Shaping an antibody Fv against a Desulfurella protein

A glutamate on a β-strand marked this binding site, offering its backbone as a hydrogen-bond partner between an isoleucine and a phenylalanine. It belonged to the target, a dinitrogenase iron-molybdenum cofactor biosynthesis domain-containing protein from Desulfurella. All structures and binding outcomes described here were computed rather than measured.

Target sequence: MKIAIPVKDNSLEIFPRTGQAPYFAIFNDSKFSHLVKNTIEEHDEENASIDHVEFHRKQVEALGDIDAVLVLKIGKHIKQALEEKNIQIIEFPNSDYKNAKELIENYNNKK

Starting design: VH: EVQLQQSGAELVKPGASVKLSCTASGFKFLFYQMHWVKQRPEKGLEWIGRILVIINLIKYDPKFQDKATITADTSSNTAYLQLSSLTSEDTAVYYCAGSNSVSLKYWGQGTTLTVSS VL: DIQMTQSPASLSASVGETVTITCRASGNIGDNVAWYQQKQGKSPQLLVYNADKLADGVPSRFSGSGSGTQYSLKINSLQPEDFGSYYCQHTLDYPFTFGGGTKLEIK

Numbering runs sequentially along each chain, and binder residues are labelled VH or VL. At the start, VH Q33 hydrogen-bonded to the backbone of that glutamate, target E91, while CDR-H1 and CDR-H2 covered nearby nonpolar side chains. Each mutant was built from and compared with the best design so far, the current lead.

Mutant 1. With I to Y at position 54 of VH and D to T at position 93 of VL, the predicted grip loosened. VH Y54 kept target I3 but exchanged I90 for M1. VL T93 rested against target S95 without the former hydrogen bond. Either loss may have outweighed a new contact between VL Y94 and target P93, and neither swap was kept.

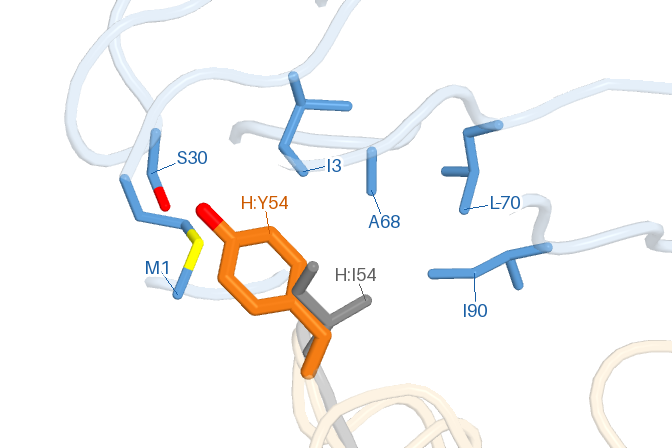
The swap I to Y at position 54 of VH, old side chain gray and new orange, with target residues including M1, I3 and I90 in blue. Here and below, any dashes link polar atoms that lie close in one sampled model; the text goes by what most predictions agree on, which may be fewer bonds.

Mutant 2. For binding, F to H at position 27 and Q to Y at position 33, both in VH, were predicted to be neutral together. VH Y33 preserved the bond to target E91 and added packing on F92. However, VH H27 let go of target Q88, and VH I55 left target L70. Gains and losses perhaps cancelled, and the starting design remained the current lead.

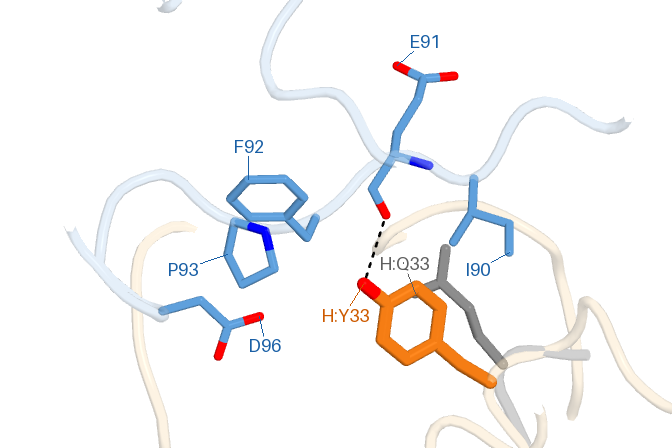
The swap Q to Y at position 33 of VH, beside target I90, E91 and F92.

Mutant 3. With S to T at position 101 of VH, the modelled binder plausibly held the target as before. Both side chains only grazed target E91, apparently leaving the extra methyl group little to do. The swap was dropped.

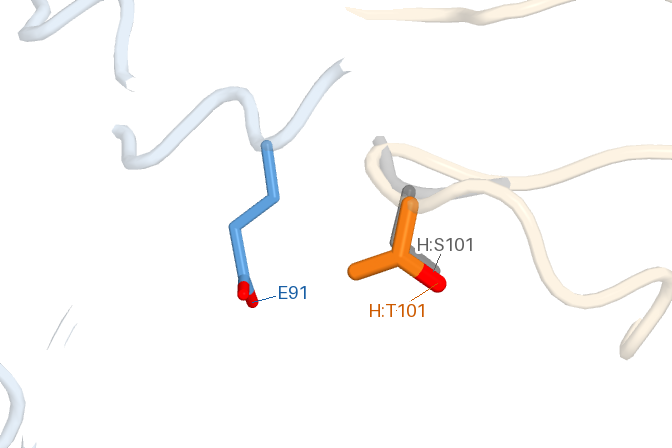
The swap S to T at position 101 of VH, beside target E91.

Mutant 4. After F to H at position 31 and I to V at position 58, both in VH, predicted affinity sank far below that of the current lead. VH F31 had lain against target M1 and Q88, whereas VH I58 had no consistent contact. The mutant could not be placed reliably and was discarded. Losing the nonpolar ring was the likelier cause, though that swap was never tested alone.

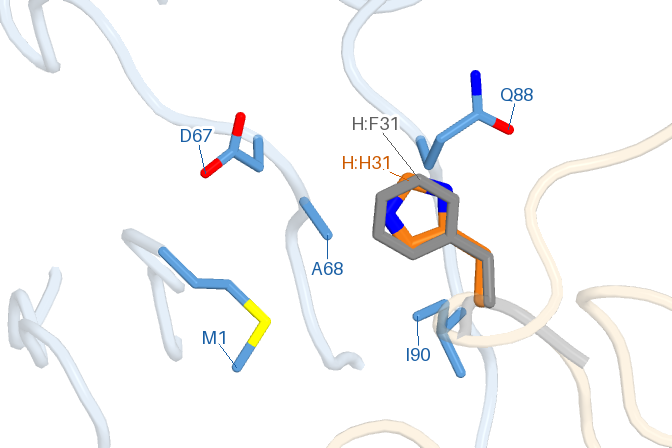
The swap F to H at position 31 of VH, with target M1, A68, Q88 and I90.

Mutant 5. Given I to R at position 55 and L to I at position 57, both in VH, affinity was expected to decrease sharply. VH I55 had nestled against target L70 and L103, while VH L57 had skimmed target Y97 and L103. No dependable binding arrangement emerged, and the pair was rejected. Arginine's charge may have been poorly tolerated among those leucines.

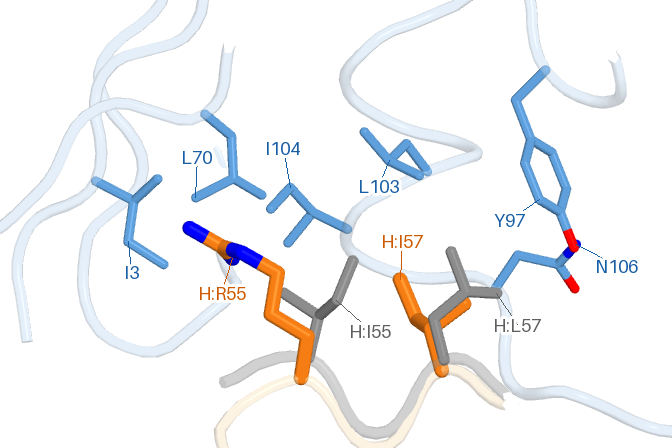
The VH swaps I to R at position 55 and L to I at position 57, laid onto the earlier design's pose near target L70, Y97 and L103.

Mutant 6. With I to L at position 55 of VH, the predicted grip tightened. Leucine kept target L103 and traded L70, on a strand, for the helical I104. VH R50 and L57 gained contact with target F92, and VL D93 bonded to the backbone of target S95, although VH L30 left target M1. Moving the side-chain branch outward apparently improved the fit, and this mutant became the current lead.

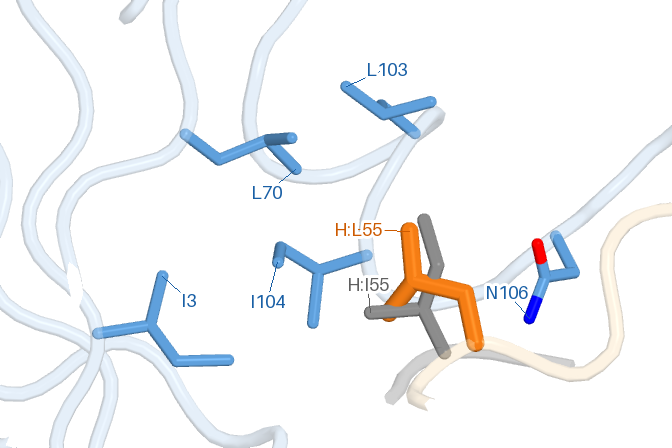
The swap I to L at position 55 of VH, with target L70, L103 and I104.

Mutant 7. The pairing of V to L at position 102 of VH with L to Y at position 92 of VL was computed to be neutral for binding. VH L102 extended its reach from target P93 to E91 and F92, while VL Y92 stayed peripheral. VH R50, L52 and L57 all lost target F92, suggesting that packing was merely redistributed. Neither swap was retained.

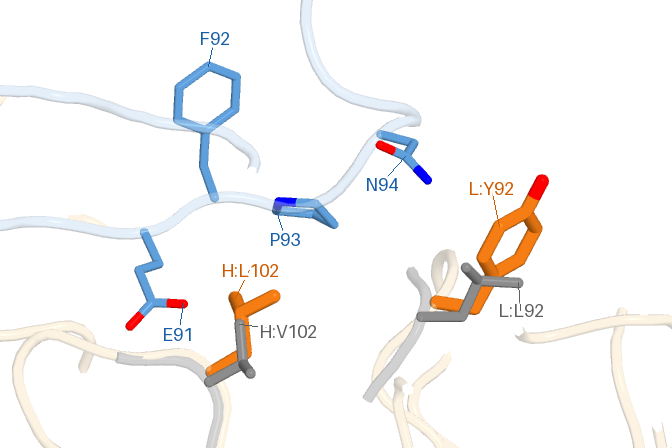
The swaps V to L at position 102 of VH and L to Y at position 92 of VL, along target E91 to N94.

Mutant 8. With Q to H at position 33 and I to L at position 54, both in VH, the modelled binder plausibly held the target better. VH H33 kept the backbone bond to target E91 and laid its ring against I90 and F92. VH L54 retained target I3 but gave up M1. Target F92 passed from VH R50, L52 and L57 to VH V102, while VH R50 formed a salt bridge with target D96 and VL Y94 met target P93. Histidine's blend of packing and hydrogen bonding seemed suited to this strand, but credit belonged to the pair, which entered the current lead.

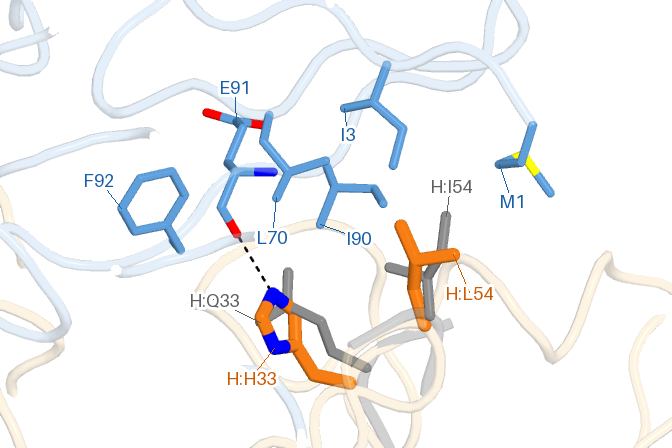
The VH swaps I to L at position 54 and Q to H at position 33, with target I3, I90, E91 and F92.

Mutant 9. After N to Y at position 32 of VL, predicted affinity stayed about level with the current lead. Target K73 lost both its hydrogen bond to VL N32 and its salt bridge to VL D31, and the tyrosine only brushed it. These polar links perhaps added little because water could replace them. The swap was set aside.

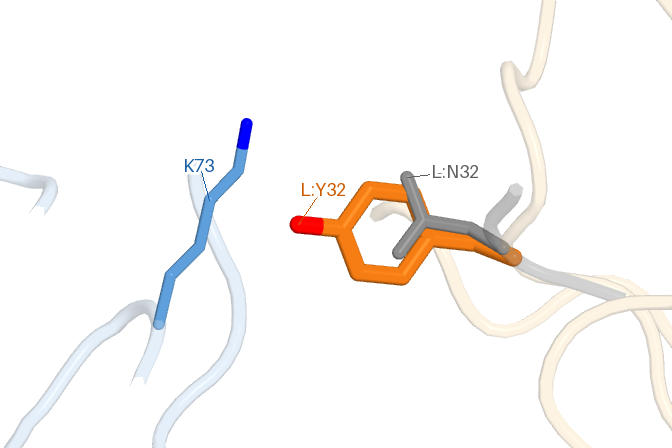
The swap N to Y at position 32 of VL, beside target K73.

Mutant 10. Given N to Y at position 32 and L to Y at position 92, both in VL, affinity was expected to stay put. The links to target K73 vanished again, and VL Y92 scarcely reached target N94, much like the leucine before it. The added rings found no substantial packing, and the current lead stood.

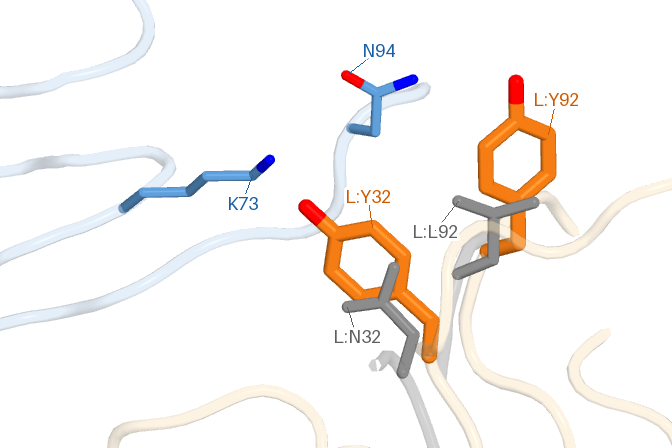
The VL swaps L to Y at position 92 and N to Y at position 32, with target K73 and N94.

Mutant 11. With N to Y at position 100 of VH and Y to T at position 94 of VL, the predicted grip loosened greatly. VH Y100 kept the backbone-to-backbone bond with target E91 and reached Q88, but VL T94 lost the tyrosine's packing on target P93 and D96. VH K28, H33 and S101 also lost links to target Q88, I90 and E91, respectively. Either the missing VL ring or a disturbed CDR-H3 could have been responsible, and both swaps were discarded.

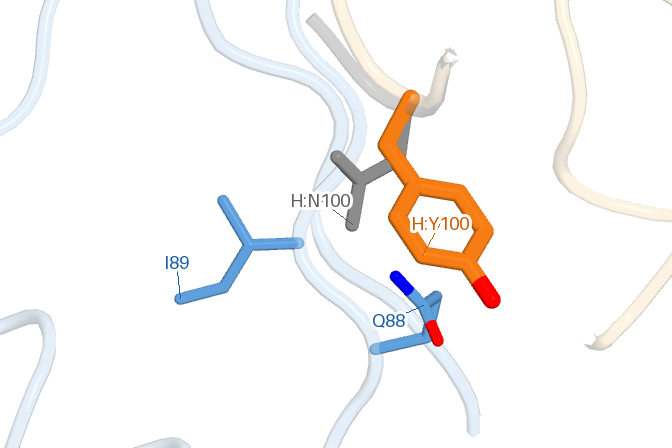
The swap N to Y at position 100 of VH, beside target Q88 and I89.

Mutant 12. For binding, L to M at position 55 and N to P at position 100, both in VH, were predicted to be detrimental. VH M55 retained target L103 and Y107 but lost I104. VH P100 kept the backbone bond to target E91, presumably through its carbonyl. The losses at VH K28, H33 and S101 recurred, hinting that asparagine had helped organize its surroundings. The current lead was unchanged.

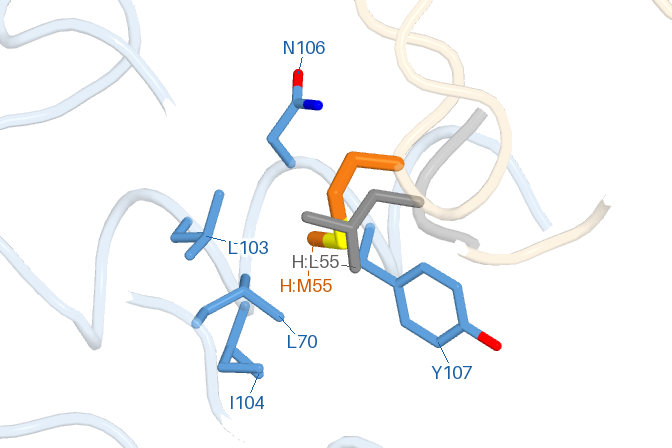
The swap L to M at position 55 of VH, with target L103, I104 and Y107.

Mutant 13. With V to N at position 102 of VH and D to E at position 93 of VL, the modelled binder plausibly bound better. VH N102 covered target F92 and P93 as valine had, while VL E93 lost the hydrogen bond to target S95. VH L54 gained target M1, but VH S101 lost its bond to target E91 and VL Y94 left target D96. These contacts did not explain the improvement. Both swaps joined the current lead.

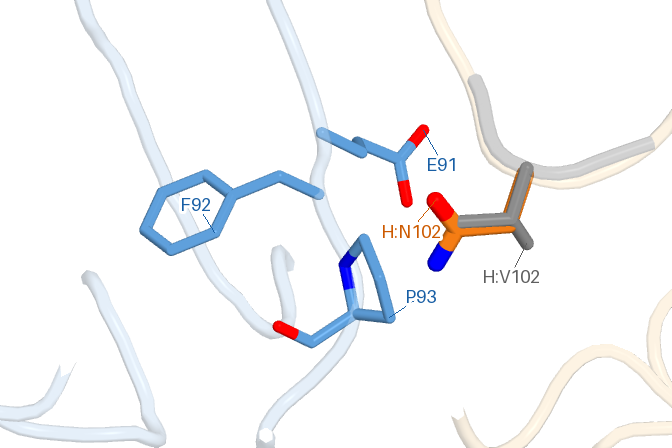
The swap V to N at position 102 of VH, with target E91, F92 and P93.

Mutant 14. When S to T at position 101 of VH was tried in this new background, computed affinity stayed roughly level. Either residue leaned on target E91, and no other contact changed. Serine remained.

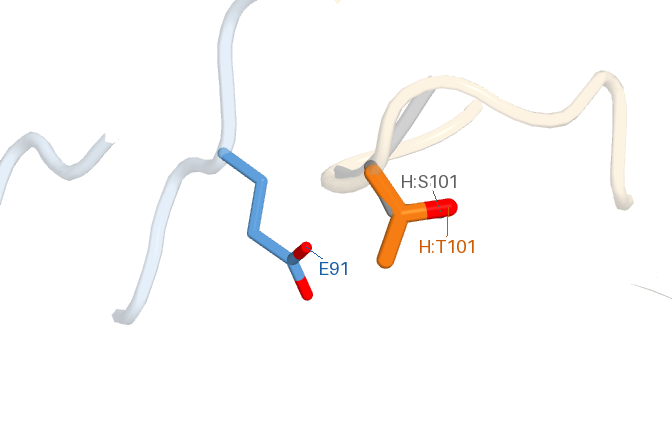
The swap S to T at position 101 of VH, next to target E91.

Mutant 15. Given N to D at position 56 of VH and T to K at position 91 of VL, affinity was expected to decrease. VH position 56 went from grazing target Y107 to making a backbone hydrogen bond with target N109, while VL K91 still hardly met target P93. Neither new charge found a salt bridge on the target, which may have carried a cost. The pair was dropped.

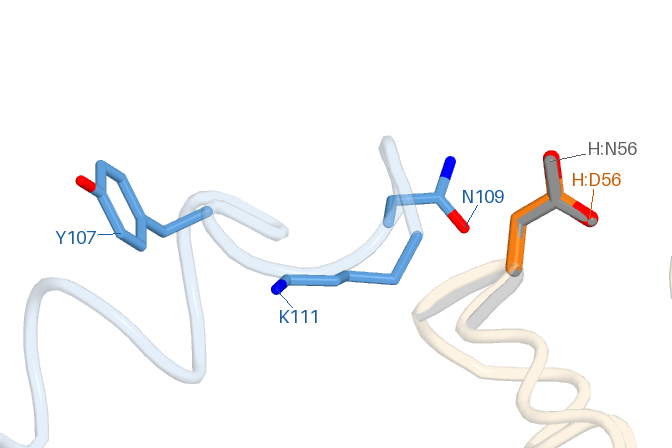
The swap N to D at position 56 of VH, with target Y107, N109 and K111.

The best design overall was mutant 13, predicted to bind far better than the start. It carried VH H33, L54, L55 and N102, together with VL E93.

Final design: VH: EVQLQQSGAELVKPGASVKLSCTASGFKFLFYHMHWVKQRPEKGLEWIGRILVLLNLIKYDPKFQDKATITADTSSNTAYLQLSSLTSEDTAVYYCAGSNSNSLKYWGQGTTLTVSS VL: DIQMTQSPASLSASVGETVTITCRASGNIGDNVAWYQQKQGKSPQLLVYNADKLADGVPSRFSGSGSGTQYSLKINSLQPEDFGSYYCQHTLEYPFTFGGGTKLEIK

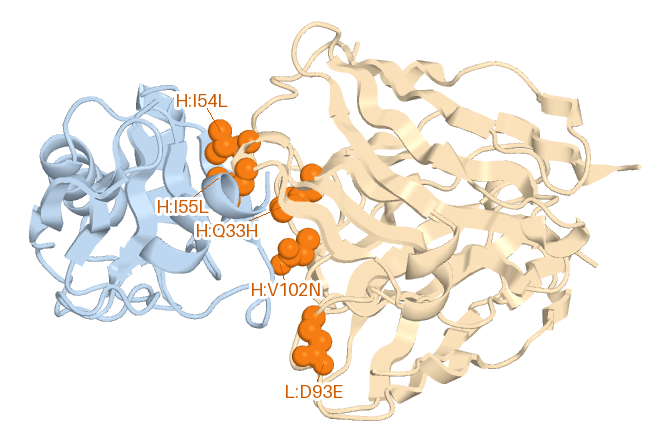
The whole final complex, with the target pale blue, the binder pale orange and side chains that differ from the start as orange spheres.

The predictions favored nonpolar cover for the target's hydrophobic face: VH F31 over target M1, A68 and I90, VH L54 against target M1 and I3, and VH L55 against target L103 and I104. Only the leucine at VH position 55 showed its benefit in isolation. Along the strand, they favored hydrogen bonds to the target E91 backbone from VH H33 and the backbone of VH N100, with VH N102 and the rings of VL Y94 and F96 around target P93. VH R50 supplied a positive partner for target D96, whereas polar links to target K73 and S95 appeared dispensable.

The changes to avoid were all inferred from paired swaps. They included histidine at VH position 31, tyrosine at VH position 54, arginine or methionine at VH position 55, replacement of VH N100, loss of the VL Y94 ring, and new unpartnered charges at the rim.